# Reading a Minibinder Interface, Mutation by Mutation

The target is a putative transcriptional regulator of the PadR family.

Target sequence: MGMNDRGESLSPAGALPLLILRVLQSESLHGYAIAQRIHLLSREVLAVEEGLLYPTLQKMLRKGWVEAEWGISETNRKVRFYRLTRPGRAHLDQELASYGRITKAIQEVLRTA

Starting binder sequence: MSEKEIKKIVKKFLESLKRNGDDGLDPEELIDFAIDYVNSVLDDDASDEELEEIAISELIKYLSEQ

The two are predicted to dock like this:
Amino acid sequence: MGMNDRGESLSPAGALPLLILRVLQSESLHGYAIAQRIHLLSREVLAVEEGLLYPTLQKMLRKGWVEAEWGISETNRKVRFYRLTRPGRAHLDQELASYGRITKAIQEVLRTA
Amino acid sequence: MSEKEIKKIVKKFLESLKRNGDDGLDPEELIDFAIDYVNSVLDDDASDEELEEIAISELIKYLSEQ
Repeated sequence: MGMNDRGESLSPAGALPLLILRVLQSESLHGYAIAQRIHLLSREVLAVEEGLLYPTLQKMLRKGWVEAEWGISETNRKVRFYRLTRPGRAHLDQELASYGRITKAIQEVLRTA
Repeated sequence: MSEKEIKKIVKKFLESLKRNGDDGLDPEELIDFAIDYVNSVLDDDASDEELEEIAISELIKYLSEQ
């Protein structure tokens, strides 16, 4: 997450759990819809591949940050909907504060160089 | 046809898993995620049962080649 966490916190992969928690804050979404929402909100800069998305969701399920249930999509197909849990909300709040501090620190280094 | 399209989507999913270097999904979770992904992107009238049979067949082939 910081400079010592190398490229993971500076890449889509490193920030992905945070982004997933953020988009789930307002509604439950199925997996592919989460990726589409991230893509849209990032103005098409962040394209999350399915091979990164779903293993990340599995890790978040195991941590208890999200929970899932099968449901029916708008196109009448069986999909897994994810929703933010109370522990997930607590983690999101904490990570947003930490991420803001780290990005500000990085910007200071880049500015003064 | 639906079968060809479903196989293509499942193979894309599996290639993406391999490309991202994370194959830590257990087989049961892999099946669930693959079905979810195919149902999310498929623009076809395939029945859930038909889709699941095809997706599972492709996943079994993938796992046997590991």

Every structure here is a computer prediction, and every verdict on binding is computed from those predicted complexes, not measured in a laboratory.

## Trial 1: E29D and N39R

Both mutations fall on helix 2 of the binder. The calculation rates the pair level with the reference, which therefore stays in place. In the reference, the binder's Glu29 packs against the target's Gln58; Asp29 keeps that contact, hydrogen-bonds to Gln58 and adds a salt bridge with the target's Arg62. Asn39 touches the target's Arg77 and Lys78, whereas Arg39 trades its packing on Lys78 for Val79. Elsewhere, the binder's Asp32 and Asp36 both lose their packing on the target's Trp70. New charge pairing and lost aromatic contact may roughly cancel.

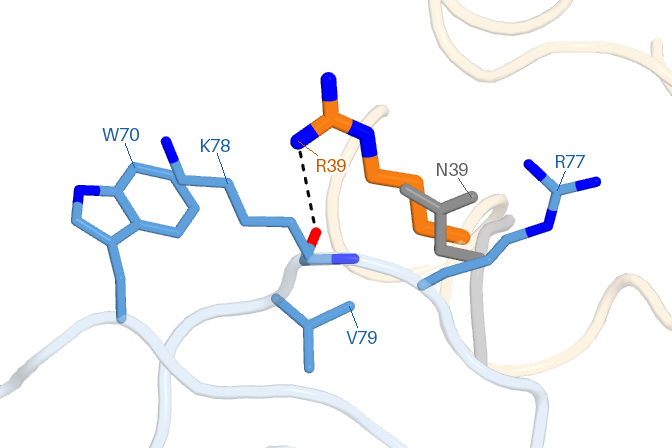
Close-up of N39R, with the old side chain in gray, the new one in orange, and the target's Trp70, Arg77, Lys78 and Val79 in blue. Dashes in these pictures mark polar contacts in a single prediction; the description keeps to bonds found in a majority of the models.

## Trial 2: F13E and D36S

The first mutation is on helix 1 of the binder, the second on helix 2. Together they are predicted to bind far worse, and the reference is kept. Before the change, Phe13 packs on the target's Glu50 and Tyr54, while Asp36 lies against Trp70, Val79 and Arg80 and hydrogen-bonds to the backbone of Arg80. The variant has no reliable predicted pose, so there are no new contacts to compare. Glu13 would put a negative charge near the target's Glu50, a plausible source of repulsion, but the pair cannot show which mutation matters.

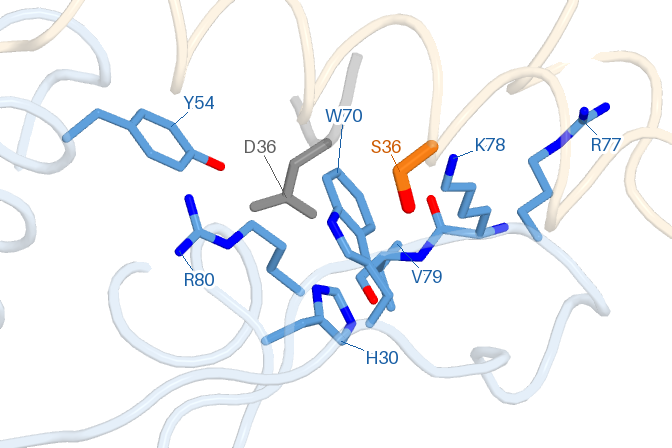
Close-up of D36S, the variant laid onto the earlier design's pose, with the target's Trp70, Lys78, Val79 and Arg80 among the residues drawn.

## Trial 3: D22M, A46V and E52W

These mutations touch two loops and helix 3 of the binder. The trio is disfavored by the calculation, by a plain margin, so the reference does not change. Met22 gains packing on the target's Pro55, where Asp22 had no lasting contact. Position 46 keeps its backbone hydrogen bond to the target's Arg77. Glu52, however, forms a salt bridge with the target's Lys78, and Trp52 finds no stable partner. Losing that charge pair probably costs more than Met22 brings, though the three changes are not separated.

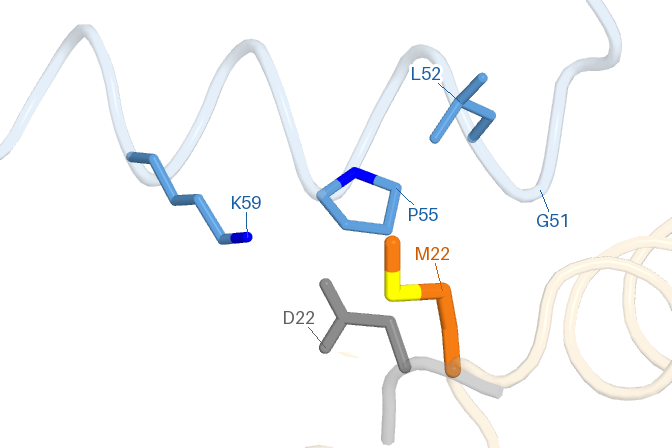
Close-up of D22M, with the target's Gly51, Leu52, Pro55 and Lys59 drawn.

## Trial 4: D36S

This mutation, on helix 2, stands alone. It outperforms the reference in silico and becomes the new reference. Ser36 retains everything listed for Asp36: packing on the target's Trp70, Val79 and Arg80, and the hydrogen bond to the backbone of Arg80. Elsewhere, the binder's Asp26 gains a backbone hydrogen bond to Gln58, while Ser16 loses its hydrogen bond to Glu49 and Asn20 its packing on Leu52. These contacts do not clearly account for the gain. At most, they suggest that a small, uncharged polar side chain is enough here.

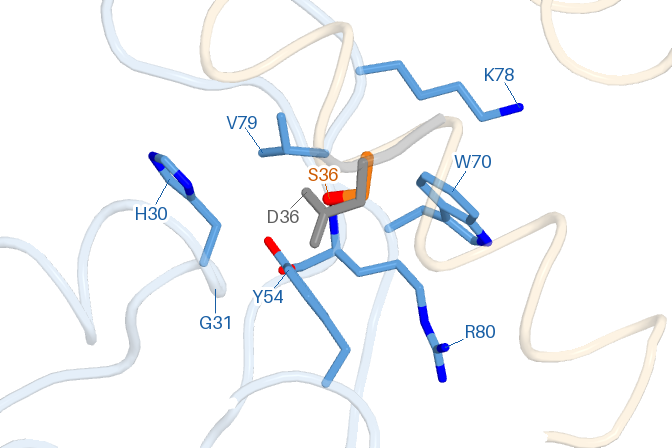
Close-up of D36S, with the target's Trp70, Lys78, Val79 and Arg80 among the residues drawn.

## Trial 5: S16T, S36H and Y37S

One mutation is on helix 1 and two are neighbors on helix 2. The combination is predicted to bind far worse; the reference, now carrying Ser36, stands. Ser16 packs on the target's Glu50 and hydrogen-bonds to the backbone of Gly51. Tyr37 packs on Tyr32, Glu50 and Tyr54 and also hydrogen-bonds to Glu50. With the variant, the model cannot place the complex with confidence. Serine at 37 is too small to replace tyrosine's broad aromatic surface, a likely part of the loss, although the other two mutations may contribute.

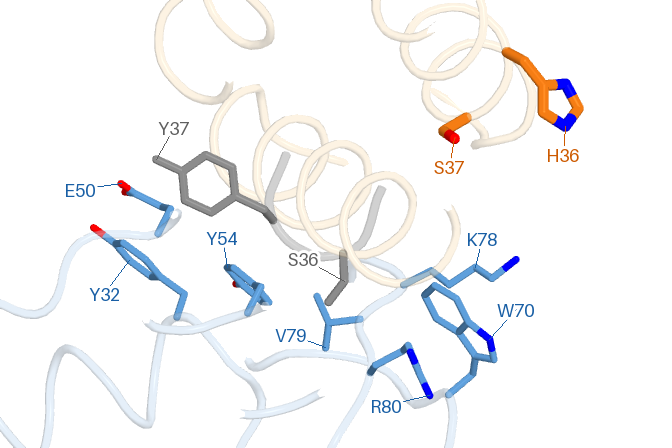
Close-up of S36H and Y37S, the variant laid onto the earlier design's pose, with the target's Tyr32, Glu50, Tyr54, Trp70 and Arg80 among the residues drawn.

## Trial 6: L17F, F33L and N39Q

Here helix 1 changes once and helix 2 twice. The trio underperforms badly in silico, and the reference carries on. Leu17 packs on the target's Gly51 and Pro55; Phe33 on Tyr54 and Gln58. Asn39 packs on Arg77 and Lys78 and hydrogen-bonds to Arg77 and to the backbone of Lys78. No dependable pose emerges for the variant. Leucine at 33 gives up an aromatic ring beside the target's Tyr54, which may hurt, but the trial does not single out a culprit.

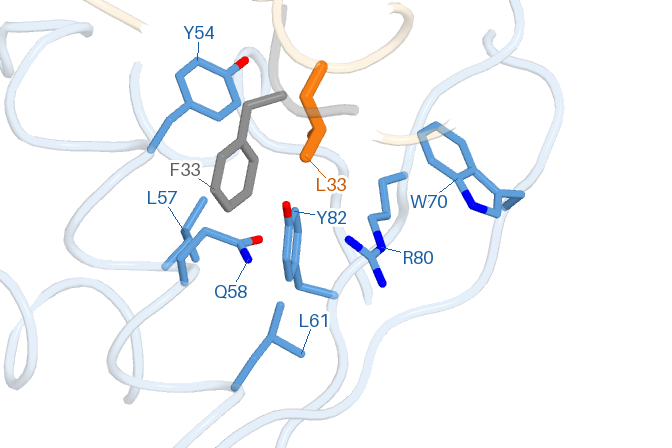
Close-up of F33L, with the target's Tyr54, Leu57, Gln58, Leu61 and Trp70 among the residues drawn.

## Trial 7: L25Y

Residue 25 sits in the loop between helices 1 and 2 of the binder. This mutation, made alone, is strongly disfavored by the calculation, so the reference remains. Leu25 packs on the target's Pro55 and Gln58. With Tyr25, the predicted complex is too uncertain to read contacts from. Tyrosine is larger than leucine and carries a polar hydroxyl, so the likeliest reading is that this spot suits a compact, greasy side chain.

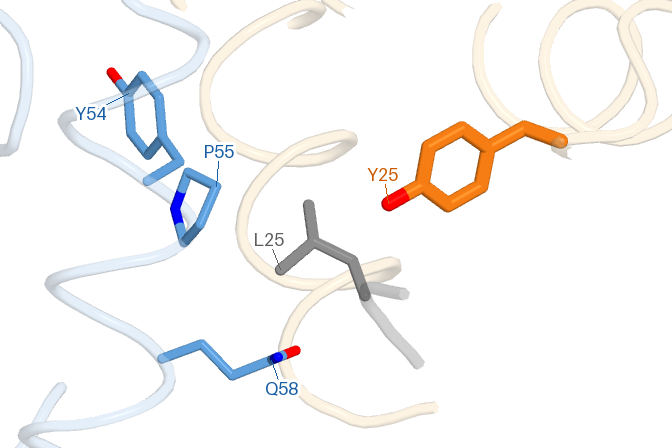
Close-up of L25Y, the variant laid onto the earlier design's pose, with the target's Tyr54, Pro55 and Gln58 drawn.

## Trial 8: R19H, D45A and D48N

The changes are on helix 1, in a loop and on helix 3. As a set they are predicted to bind far worse, and the reference is retained. Arg19 forms a salt bridge with the target's Glu49; His19 has no lasting contact. Asp48 forms one with Arg77, whereas Asn48 only packs on Lys78. Residue 45 grazes Arg77 in both versions. The binder's Glu52 also loses its salt bridge with Lys78. The shared theme is lost charge pairing, which plausibly explains much of the drop.

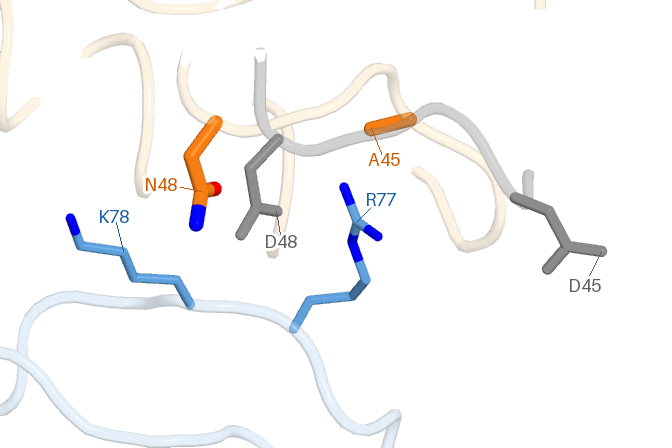
Close-up of D48N and D45A, with the target's Arg77 and Lys78 drawn.

## Trial 9: N20H

This is a single change on helix 1. The calculation finds essentially no difference, and the reference is left alone. Asn20 hydrogen-bonds to the target's Glu49 and packs on Gly51. His20 packs on both residues but lacks the hydrogen bond. The larger ring's extra packing may offset the lost polar contact.

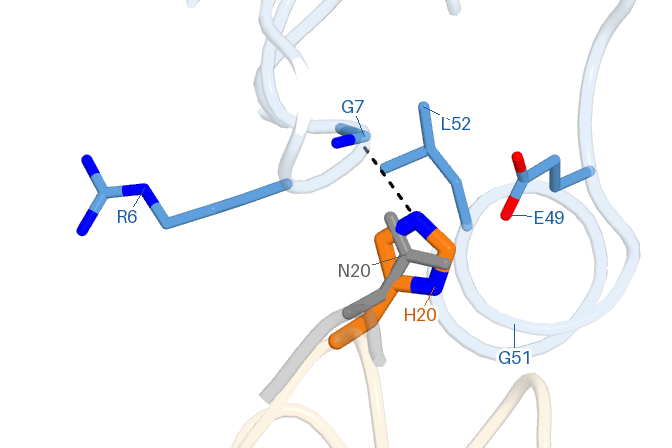
Close-up of N20H, with the target's Glu49, Gly51 and Leu52 among the residues drawn.

## Trial 10: K12E and L42K

One mutation is on helix 1, the other in the loop after helix 2. The pair is predicted to bind far worse, leaving the reference untouched. Both original residues make only slight contact: Lys12 with the target's Glu50, Leu42 with Arg77. The variant yields no trustworthy pose. Each mutation sets a charge near a target residue of the same sign, so repulsion is a reasonable inference, though its share at each position is unknown.

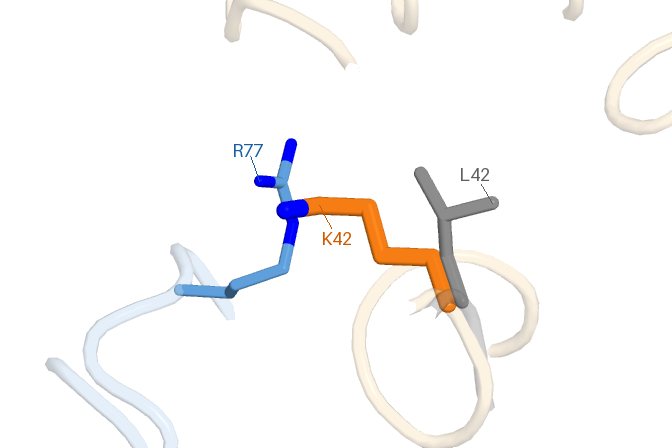
Close-up of L42K, the variant laid onto the earlier design's pose, with the target's Arg77 drawn.

## Trial 11: S16D, E29Q and I35D

Helix 1 changes at one position and helix 2 at two. The trio falls far behind the reference in silico, and the reference holds. Ser16 packs on the target's Glu50 and hydrogen-bonds to the backbone of Gly51, Glu29 packs on Gln58, and Ile35 packs on Trp70. The model reaches no firm placement for the variant. Asp35 would swap a greasy contact with tryptophan for a charge, and Asp16 would sit near the acidic Glu50. Either could hurt; the trial cannot apportion the loss.

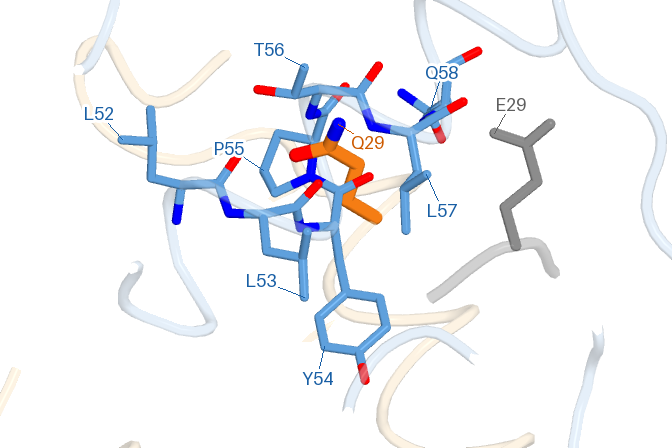
Close-up of E29Q, the variant laid onto the earlier design's pose, with the target's Tyr54, Pro55, Leu57 and Gln58 among the residues drawn.

## Trial 12: E29L and S36N

Both positions are on helix 2. The double mutant is heavily disfavored by the calculation, and the reference stays. Leu29 still packs on the target's Gln58, as Glu29 does. Asn36 keeps Trp70, Arg80 and the hydrogen bond to the backbone of Arg80, but loses Val79. Farther off, Asp32 loses Trp70, Asn39 loses its packing on Lys78, and Asp26 loses its backbone hydrogen bond to Gln58. These scattered losses point the right way but do not fully explain so large a drop.

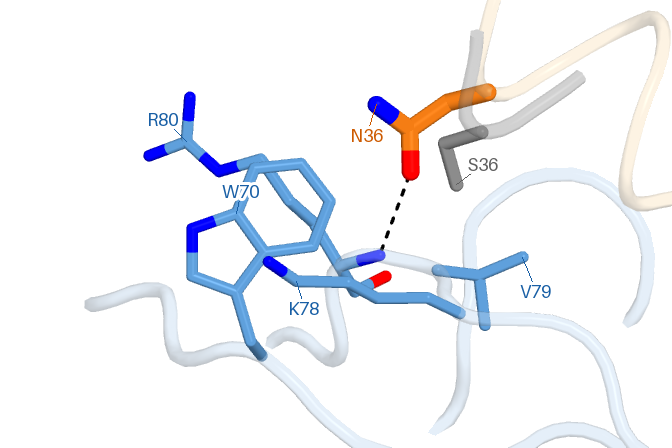
Close-up of S36N, with the target's Trp70, Lys78, Val79 and Arg80 drawn.

## Trial 13: E29R, D32Q and A46S

Two mutations are on helix 2 and one is in the following loop. Together they are predicted to bind far worse, so the reference persists. Glu29 packs on the target's Gln58, Asp32 on Trp70 and Arg80, and Ala46 makes a backbone hydrogen bond to Arg77. The variant's pose is not reliable enough to interpret. Gln32 removes a negative charge beside the target's Arg80, a possible cost, but no single mutation can be blamed.

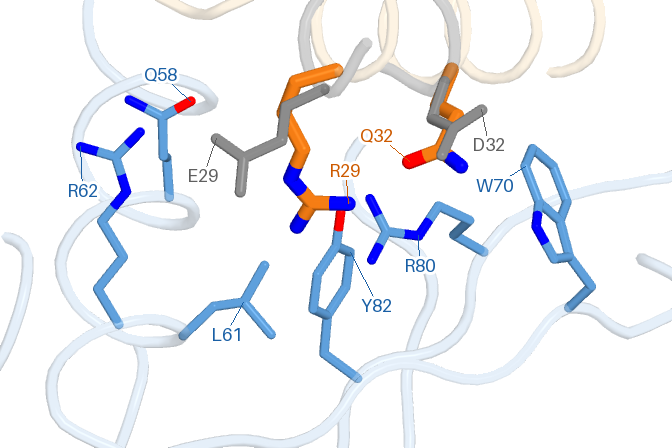
Close-up of E29R and D32Q, the variant laid onto the earlier design's pose, with the target's Gln58, Leu61, Arg62, Trp70 and Arg80 among the residues drawn.

## Trial 14: S40T and D48E

These mutations lie on helices 2 and 3. The pair underperforms by a wide margin in silico, and the reference is unchanged. Ser40 hydrogen-bonds to the target's His30 and packs on Tyr32; the bulkier Thr40 packs on His30, Tyr32 and Val79 without the hydrogen bond. Asp48 has a salt bridge with Arg77, whereas Glu48 merely brushes Lys78. Ala46 also loses its backbone hydrogen bond to Arg77. The lost polar contacts probably outweigh the added packing, even though Glu48 keeps the negative charge.

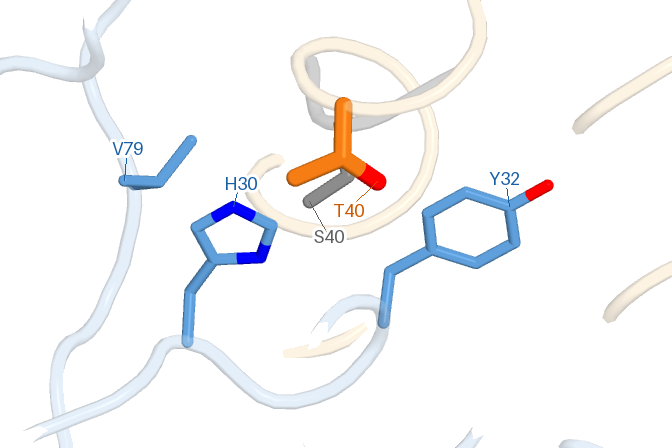
Close-up of S40T, with the target's His30, Tyr32 and Val79 drawn.

## Trial 15: N20H and E29F

One mutation is on helix 1, the other on helix 2. The pair is favored by the calculation and becomes the new reference. His20 now keeps the hydrogen bond to the target's Glu49 and packs on Glu49, Gly51 and Leu52. Phe29 packs on Gln58, as Glu29 did, and also reaches Leu61, which the binder's Phe33 now touches too; Ser36 loses Trp70. Since N20H alone made no difference against the same reference, the gain appears to need E29F, alone or in partnership. A greasy ring meeting a leucine is a sensible explanation.

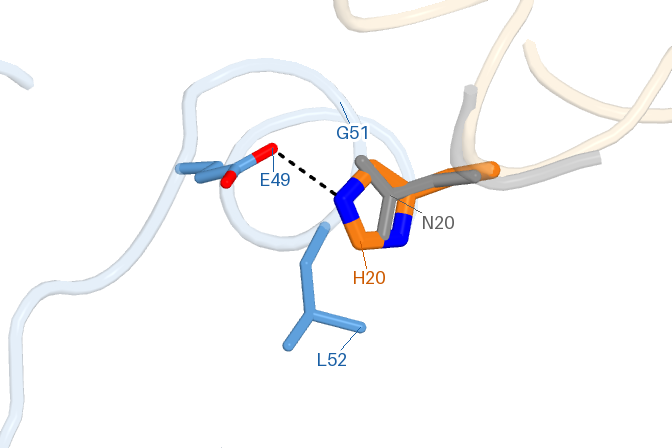
Close-up of N20H, with the target's Glu49, Gly51 and Leu52 drawn.

## Trial 16: L17A, R19K and N39R

Helix 1 carries two of these mutations and helix 2 the third. The trio is predicted to bind far worse, and the reference, now with His20 and Phe29, remains. Ala17 only skims the target's Gly51 and Tyr54, where Leu17 packs on Gly51 and Pro55. Lys19 preserves the salt bridge with Glu49. Arg39 keeps its hydrogen bond to the backbone of Lys78 but sits close to the like-charged Arg77. The binder's Asp26 also loses its contacts with Gln58 and Arg62. Reduced packing and charge repulsion may both contribute.

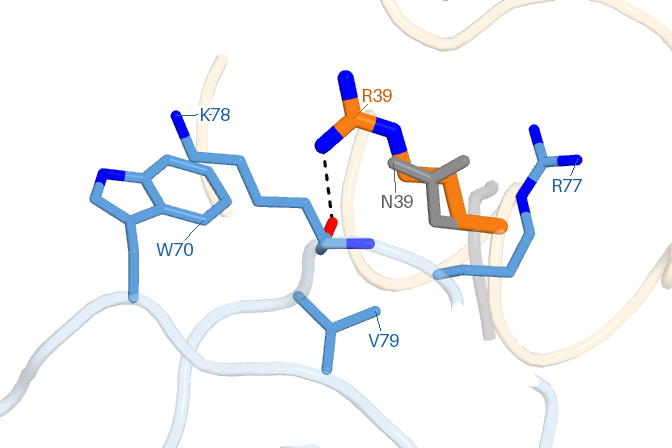
Close-up of N39R, with the target's Trp70, Arg77, Lys78 and Val79 drawn.

## Trial 17: F13W, S16Q and D32S

Two changes are on helix 1 and one is on helix 2. This set is very strongly disfavored by the calculation; the reference survives. Phe13 packs on the target's Glu50 and Tyr54, Ser16 hydrogen-bonds to the backbone of Gly51, and Asp32 packs on Trp70. The variant's predicted complex is too poorly defined to compare. Trp13 and Gln16 are both larger than the residues they replace, so crowding on helix 1 is possible, but the trial does not test it separately.

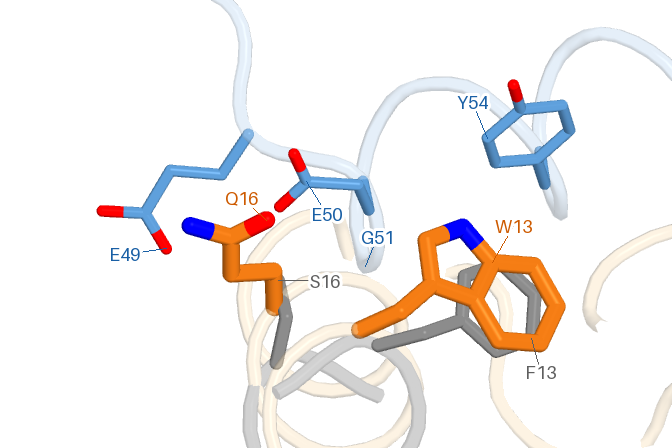
Close-up of S16Q and F13W, the variant laid onto the earlier design's pose, with the target's Glu49, Glu50, Gly51 and Tyr54 drawn.

## Trial 18: M1S, L17I and D44G

The mutations fall at the binder's first residue, on helix 1 and in the loop after helix 2. The trio outperforms the reference in silico and replaces it. Residue 1 has no lasting target contact in either version. Ile17 touches Glu50, Gly51 and Pro55 only lightly, less firmly than Leu17 packs. Gly44 makes a backbone hydrogen bond to the target's Arg77, and the binder's Leu42 now packs on Arg77, while Ala46 gives up its own backbone hydrogen bond there. A backbone contact needs no side chain, so glycine can serve at 44, but the gain belongs to the set.

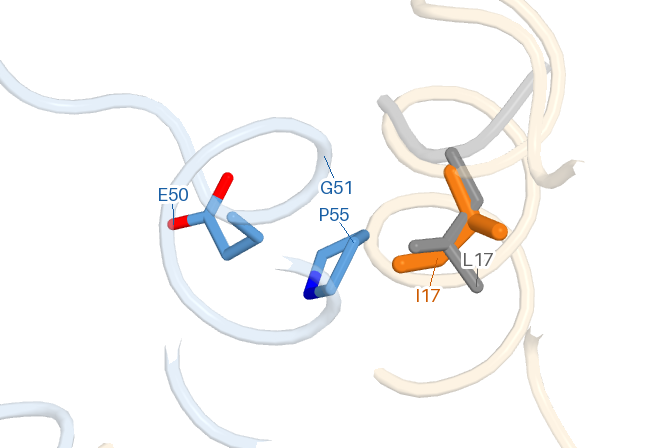
Close-up of L17I, with the target's Glu50, Gly51 and Pro55 drawn.

## Trial 19: S40W

This lone mutation is on helix 2. It is predicted to bind far worse, and the reference stays as it is. Ser40 hydrogen-bonds to the target's His30 and packs on Tyr32. With Trp40, no credible pose is found. Tryptophan is far larger than serine and cannot simply take over its small polar role, so crowding is the likely problem.

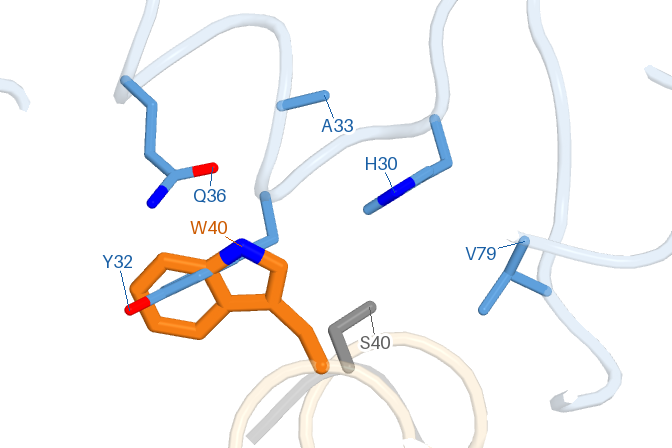
Close-up of S40W, the variant laid onto the earlier design's pose, with the target's His30, Tyr32 and Val79 among the residues drawn.

## The best design

The best design overall is the reference set in Trial 18. It differs from the start by M1S, L17I, N20H, E29F, D36S and D44G, and is predicted to bind far better than the starting design.

Final binder sequence: SSEKEIKKIVKKFLESIKRHGDDGLDPEFLIDFAISYVNSVLDGDASDEELEEIAISELIKYLSEQ

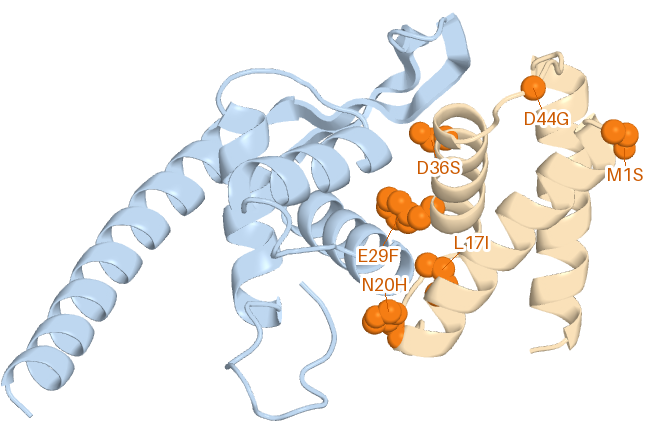
The whole final complex, with the target in pale blue, the binder in pale orange, and the side chains that differ from the start as orange spheres.

## What this target wants from a binder

The predictions favor a binder whose first two helices carry most of the interface. Near the target's Tyr54, Pro55, Gln58 and Leu61, they favor greasy side chains: Phe13, Leu25, Phe29 and Phe33. Leu25 has the clearest support, because L25Y fails alone. Phe29 arrives with a gain, yet Leu29 sits in a losing pair, so greasiness alone may not be enough. Tyr37 combines aromatic packing with a hydrogen bond to Glu50, and Ile35 offers Trp70 a greasy surface; replacements at both appear only in losing sets.

Small polar residues suit other places. Ser36 is supported by a single-mutation trial, and Ser40 by the failure of tryptophan there. Ser16 looks similar, but its replacements were never tested alone. Position 20 is tolerant: asparagine and histidine perform alike.

Charge should complement the target. Arg19 pairs with Glu49, and Glu52 with Lys78. Asn39 serves Arg77 and Lys78 without adding positive charge; arginine there is level in one combination and far worse in another, so the warning is tentative. Gly44 contacts Arg77 through its backbone.

What the predictions favor avoiding is bulk at 25 and 40 and, with less certainty, negative charge near Glu50, positive charge near Arg77, and the loss of aromatic rings at 33 and 37.